Changes to a nanobody against a bacterial iron-sulfur cluster assembly accessory protein

The target is a bacterial iron-sulfur cluster assembly accessory protein: MLEITEKASEMVKDFLKDRDDIQAIRIMLSQGGCSGPALGMAVDEPHDNDQEFDDRGVKFVVEKSLYERAKPIKVDYVNSEMGSGFDITSNLPVQPSSCCSSCSC

The starting nanobody, numbered sequentially along its chain, is: QVQLQESGGGLVQPGGSLRLSCAASGFTSSPSVMSWVRQAPGEGREWVSDILSSSGRTFYADSVKGRFTIARDNVKNTLYLLMDSLKSDDTAVYYCARTDIYVENGLITNEEHWGQGTQVTVSS

Computed backbone of the complex, before any changes:
């Protein structure tokens, strides 16, 4: 299951405004800093091996093999002492950050 | 270079009103979120309100909902926080922040910028 919070949905819609060239938002593993790989969002096109989701008119895609490991996935927009931005949580194992001194991991 | 400068803080009596301003310069027209965040003495930072760059959609913390209004003036490139019905626990340094959202190497990325803050004191 993919859950997109109302605040995250509004942020994505605002970002996509006037961007007709973007077909989908991909949730994927990306190269993290000190914490290693983490889930992120990318602009992309849907592929045959994707699980597709339509949330409030925005298409989200996740590679099927990743989705099966990561579900349920939650996308939120958070404002915390460590910073503001999209926060993607999942069922994937999360490694404690050993070099991140300014944020909670 | 990007800059955010807050102003309009001061001393006000409980129940009073105050308008904070945040002058922004050096920013591109990329999608962004403008925010007010406050920090009371001996406390961590508390998010107050957001306004989205394109839609103008606003969000408020429950502690200020109905009393504070976030607004912007794109001609003056200025963010405002209109504070009504002020209480003593609203006493804090108020920071203006901007989070730019952009695509880098296919990834949706954000970058945060902060002002220096303006003191608001509510005391009887």

All structures and binding effects here are computed, not measured.

The first trial, p.Tyr102Glu with p.Ile108Met and p.Glu112Asn, looks neutral for predicted binding. In CDR3, methionine covers the same target residues as isoleucine (Phe15, Ile25, Met41 and Val43) and keeps the backbone hydrogen bond to Met41. Binder Asn112 still bonds to the backbone of target Ser84, and Tyr102 had little contact to lose.

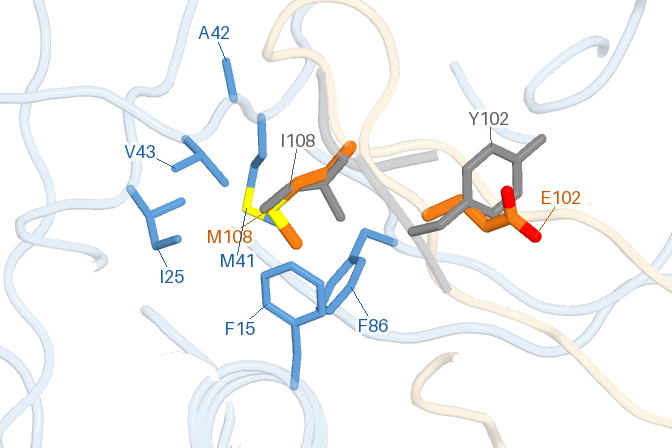
p.Ile108Met and p.Tyr102Glu near target Phe15, Met41 and Val43, with old side chains gray, new ones orange and target residues blue. Only one of the repeated predictions is pictured each time, with dashes for its possible hydrogen bonds; a bond that most other predictions lack is treated as absent in the text.

When p.Ser53Gly, p.Tyr102Ala and p.Ile108Pro enter the parent sequence, predicted binding declines steeply. The complex cannot be modelled reliably, so there are no new contacts to read. I suspect proline, which lacks an amide hydrogen and could disrupt the backbone pairing with target Met41.

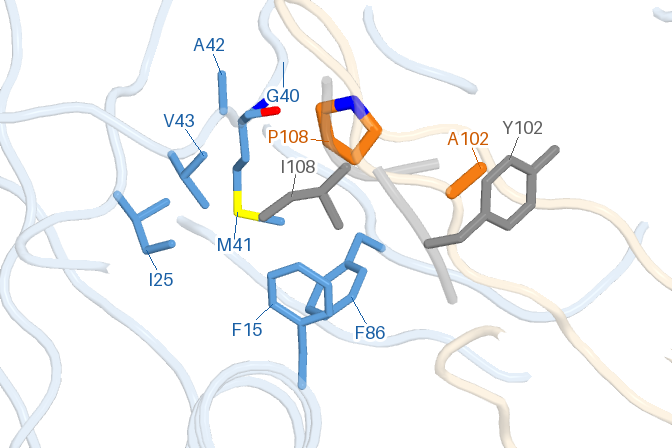
p.Ile108Pro and p.Tyr102Ala, with target Phe15, Met41 and Val43.

The variant carrying p.Pro31Gln and p.Arg57Lys is predicted to match the parent sequence. Glutamine lies against target Phe15 as proline did. Lysine still touches target Glu10 but gives up arginine's salt bridges to Glu6 and Glu10, which therefore seem dispensable here.

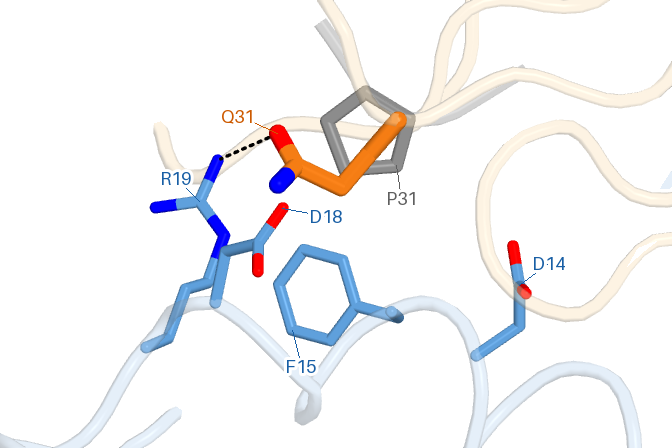
p.Pro31Gln beside target Asp14 and Phe15.

Introduce p.Ser54Val, p.Arg57Asp and p.Glu112Asn, and you get no real shift in computed binding. Valine adds packing against target Asp14 and Lys17, while aspartate replaces the salt bridges with a like charge near target Glu10. A gain and a loss may be cancelling.

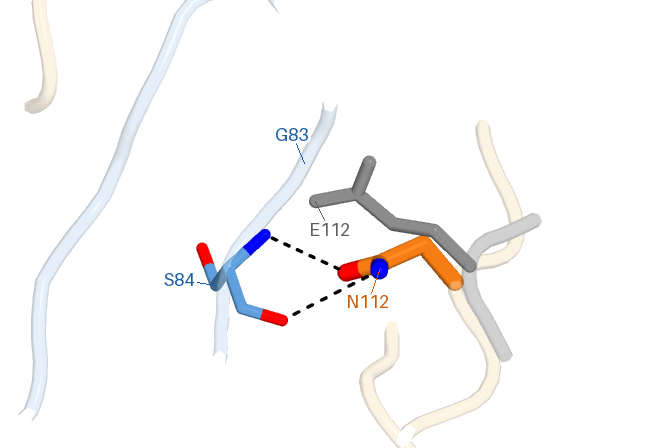
p.Glu112Asn beside target Gly83 and Ser84.

The p.Phe59Ile and p.Ile108Leu variant is expected to lose affinity. Binder Ile59 reaches target Lys7 but no longer Glu10, and Leu108 keeps its backbone bond while letting go of target Ile25 and Val43. Both replacements are hydrophobic, so the likely problem is shape.

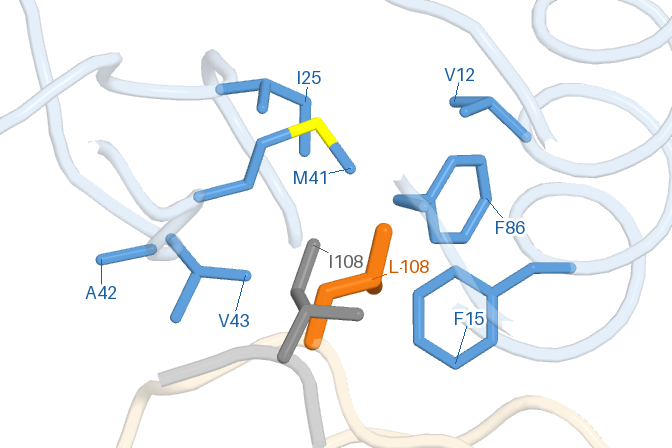
p.Ile108Leu among target Phe15, Ile25, Met41 and Val43.

Next, p.Ser54Lys with p.Ile101Phe seems to help predicted binding. Lysine, in CDR2, lies along target Asp14 and Lys17 and forms a salt bridge with Asp18. Where binder Ile101 met only target Phe15, the phenyl ring also reaches Met11, Tyr77 and Phe86, filling out a largely aromatic patch. Either could account for the gain, and both join the parent sequence.

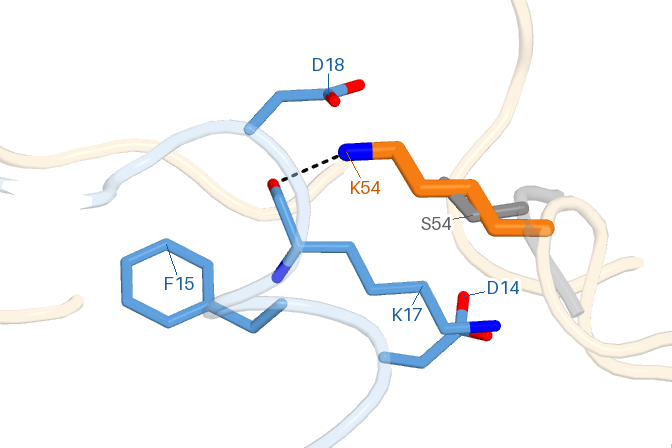
p.Ser54Lys with target Asp14, Lys17 and Asp18.

With p.Lys54Arg, p.Ser55Thr and p.Leu107Ile added, modelled binding holds steady. Arginine gains a backbone hydrogen bond with target Lys17, but loses the Asp18 salt bridge and approaches the positive Arg19. Threonine adds packing on target Asp14, and isoleucine trades target Ser30 for Met28. None is carried forward from this trial.

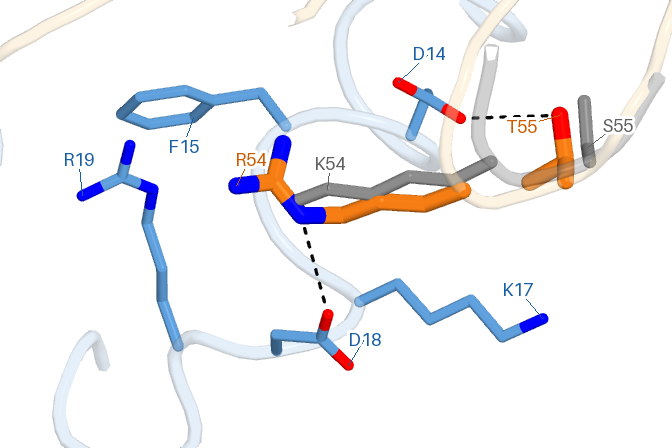
p.Lys54Arg and p.Ser55Thr near target Asp14, Lys17, Asp18 and Arg19.

The p.Ser53Asn and p.Gly106Asp variant behaves, in the prediction, like the parent sequence. Binder position 53 only grazes target Asp14 either way. Aspartate preserves glycine's backbone pairing with target Val43 and adds some packing there, without evident benefit.

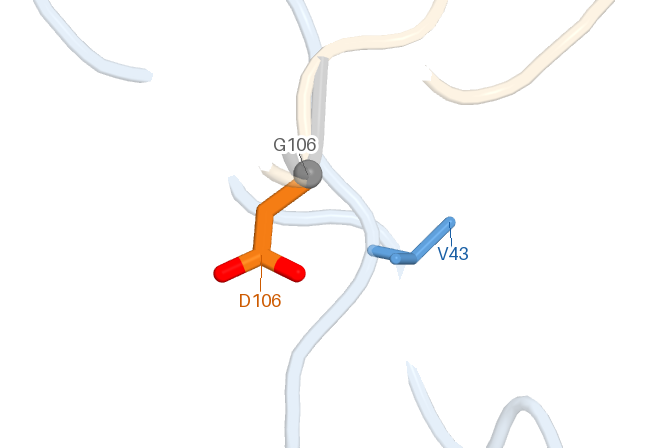
p.Gly106Asp beside target Val43.

Make p.Phe59Trp, p.Thr99Arg and p.Glu111Arg, and you get better predicted binding. Tryptophan lays a broader ring across the same target residues, Lys7 and Glu10. Binder Arg99 packs against target Ser84, which threonine hardly reached, and bonds to its backbone as binder Asn110 and Glu112 cease to. Position 111 has no stable contact before or after. The contributions cannot be separated, and all three changes enter the parent sequence.

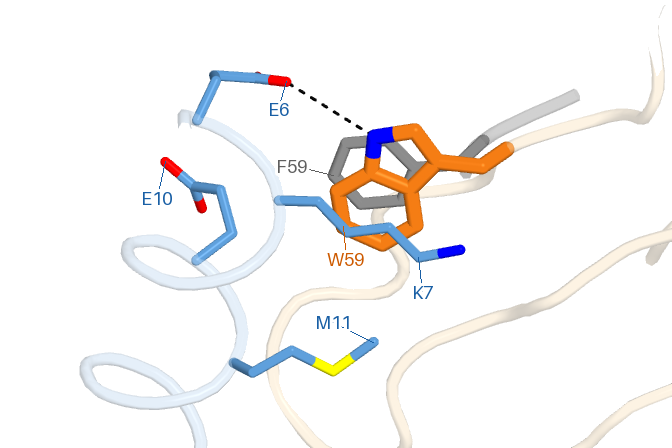
p.Phe59Trp with target Glu6, Lys7, Glu10 and Met11.

The p.Arg57Tyr and p.Glu112Tyr variant is predicted to lose affinity. Tyr57 rests on target Glu10 without the former salt bridges, binder position 112 remains unengaged, and binder Arg99 loses its packing on target Ser84. Since losing those bridges was tolerated earlier, charge alone is an incomplete explanation.

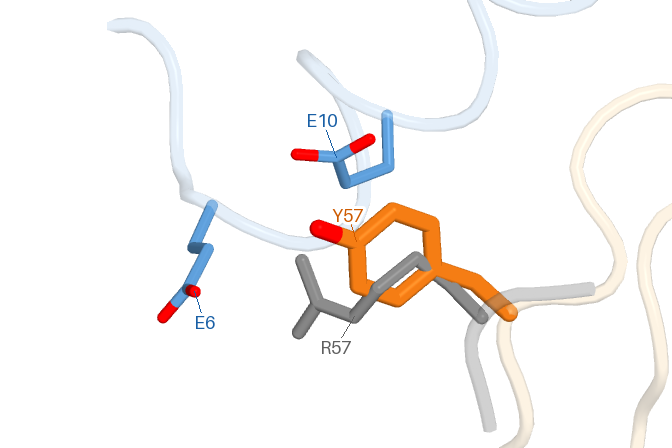
p.Arg57Tyr beside target Glu6 and Glu10.

A trial of p.Arg99Ile, p.Phe101Ile and p.Glu112Gln appears to hurt modelled binding. Binder Ile99 cannot make arginine's bond to the backbone of target Ser84, though Gln112 supplies one. Nothing replaces the lost ring contacts with target Tyr77 and Phe86, which makes position 101 a plausible cause.

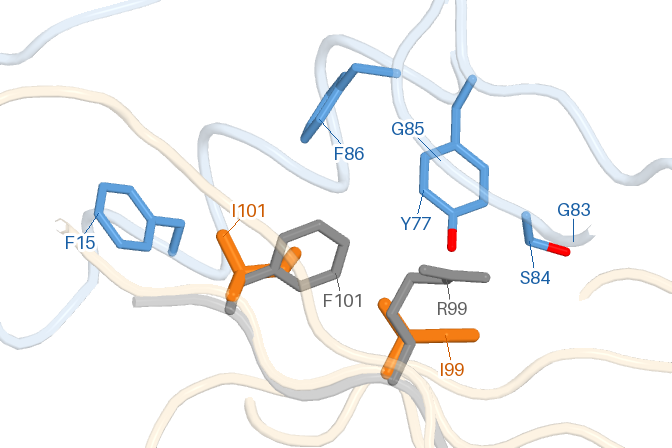
p.Phe101Ile and p.Arg99Ile with target Phe15, Tyr77, Ser84 and Phe86.

When p.Arg99Tyr, p.Leu107Met and p.Ile108Leu are introduced, predicted binding declines. Methionine spreads over target Met28, Gly40, Met41 and Ala42, but tyrosine forfeits the hydrogen bond to target Ser84. Leucine at binder position 108 again misses target Ile25 and Val43, suggesting that its branching fits this surface less well than isoleucine's.

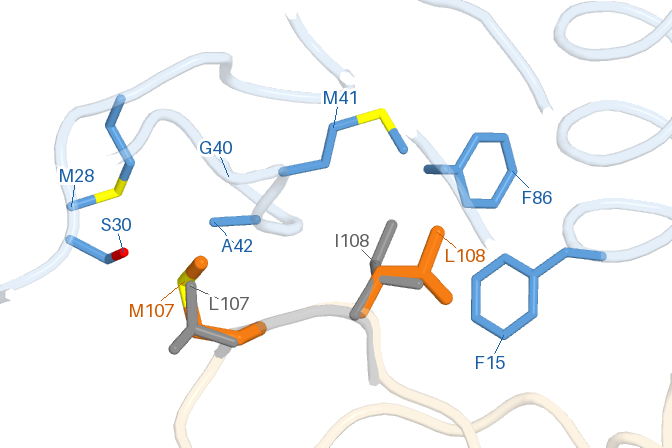
p.Ile108Leu and p.Leu107Met near target Phe15, Met28, Met41 and Ala42.

The variant with p.Ser32Phe, p.Phe101Thr and p.Thr109Val comes out as a weaker predicted binder. Its Phe32 gains contact with target Met11, Asp14 and Phe15, while position 109 stays unengaged. The small Thr101 loses target Tyr77 and Phe86, and binder Leu52 and Ile108 shed some packing. A ring added elsewhere apparently does not compensate.

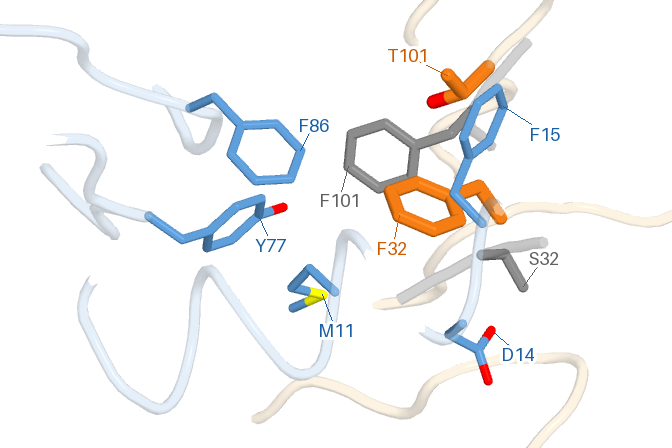
p.Phe101Thr and p.Ser32Phe with target Met11, Phe15, Tyr77 and Phe86.

Bring in p.Pro31Trp, p.Lys54Tyr and p.Arg99Gln, and computed binding falls. Binder Tyr54 and Gln99 retain the hydrogen bonds at their positions. Tryptophan makes broad contact with target Met11, Asp14, Phe15 and Phe86, but binder Phe101 and Ile108 both come off Phe15. The bulky newcomer may be displacing better packing.

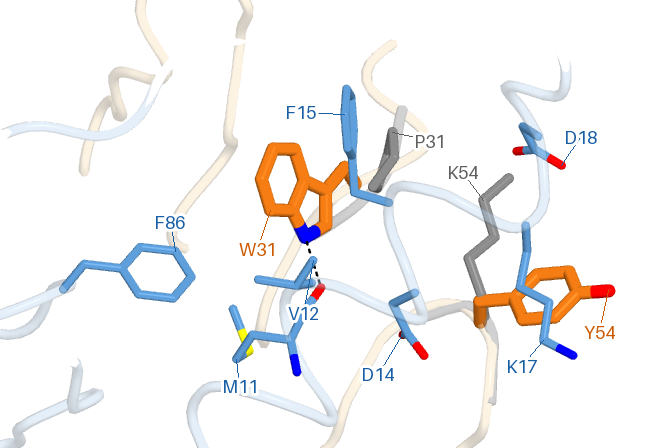
p.Lys54Tyr and p.Pro31Trp near target Met11, Asp14, Phe15 and Lys17.

The p.Ser55Thr, p.Val103Leu and p.Gly106Asn variant is expected to gain affinity. Threonine and asparagine keep the existing hydrogen bonds while adding packing on target Asp14 and Val43, respectively. Leucine puts a larger side chain against target Phe15 and Val43, although binder Arg99 and Ile108 lose some packing. Similar additions at 55 and 106 appeared in neutral trials, which hints at Leu103 without isolating it. All three pass into the parent sequence.

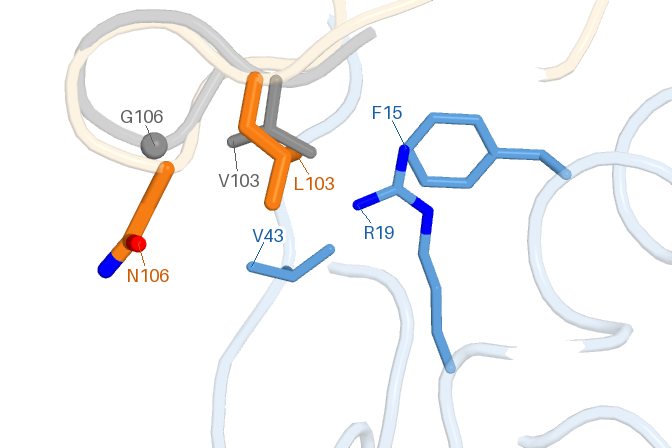
p.Val103Leu and p.Gly106Asn with target Phe15, Arg19 and Val43.

Together, p.Asp50Asn, p.Phe101Met and p.Leu103Asp seem to hurt predicted binding badly. Asparagine loses the salt bridge to target Lys7 and the hydrogen bond to Asn79. Binder Asp103 abandons target Phe15 and Val43, as one might expect of a charge facing a hydrophobic surface. Methionine retains target Phe15 and Phe86, so the other two changes look more suspect.

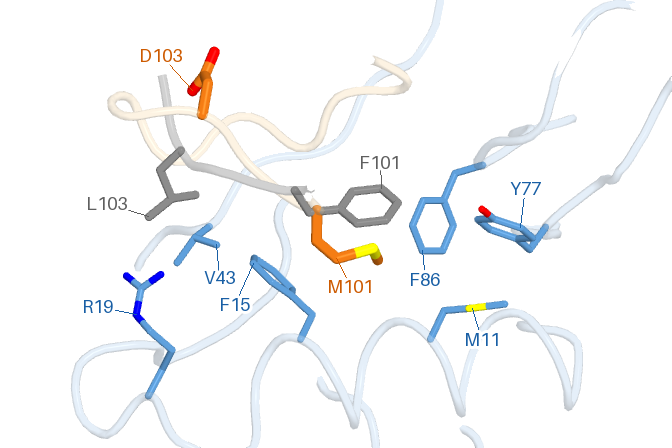
p.Phe101Met and p.Leu103Asp near target Phe15, Val43 and Phe86.

When p.Arg57Asn, p.Trp59Tyr and p.Phe101Trp go into the parent sequence, modelled binding drops sharply. Binder positions 57 and 59 both lose their polar links to target Glu6, and Tyr59 also leaves Glu10, to which Asn57 now bonds. Binder Trp101 still contacts target Phe15 and Phe86 and adds Tyr77, so the contacts only partly explain so large a fall.

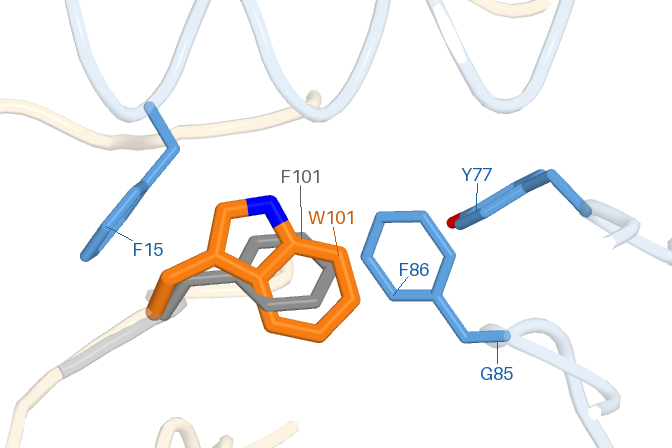
p.Phe101Trp among target Phe15, Tyr77 and Phe86.

The best design overall carries p.Ser54Lys, p.Ser55Thr, p.Phe59Trp, p.Thr99Arg, p.Ile101Phe, p.Val103Leu, p.Gly106Asn and p.Glu111Arg. It is predicted to bind far better than the starting nanobody, with a confidently modelled interface.

Its sequence is: QVQLQESGGGLVQPGGSLRLSCAASGFTSSPSVMSWVRQAPGEGREWVSDILSKTGRTWYADSVKGRFTIARDNVKNTLYLLMDSLKSDDTAVYYCARRDFYLENNLITNREHWGQGTQVTVSS

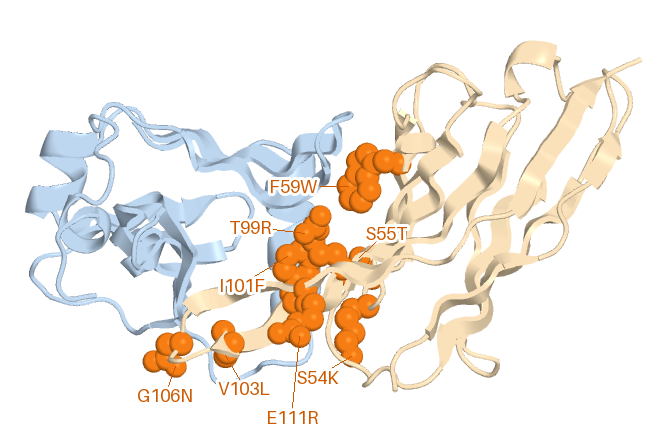
The final complex, with the target pale blue, the binder pale orange and side chains that differ from the start as orange spheres.

Against this target, the predictions favor a CDR3 that fits hydrophobic side chains around target Phe15: phenylalanine at 101 reaching toward Phe86, leucine at 103 against Val43, and isoleucine at 108, where methionine also seems tolerated. Binder positions 106 and 108 should keep their backbone pairing with target Val43 and Met41, and arginine at 99 offers a bond to the backbone of target Ser84.

In CDR2, they favor residues that complement the target's charged helix and the adjoining loop. Binder Asp50 pairs with target Lys7, Lys54 and Thr55 engage target Asp14, with the lysine also reaching Asp18, and Trp59 covers target Lys7 and Glu10 while bonding to Glu6. Binder Arg57 also pairs with Glu6, though the evidence for needing it is mixed.

The predictions argue against proline or leucine at binder position 108, replacing Phe101, a negative charge at 103, neutralizing Asp50, smaller side chains at 59 and great bulk at 31. Because every trial combines changes, each of these preferences remains an inference.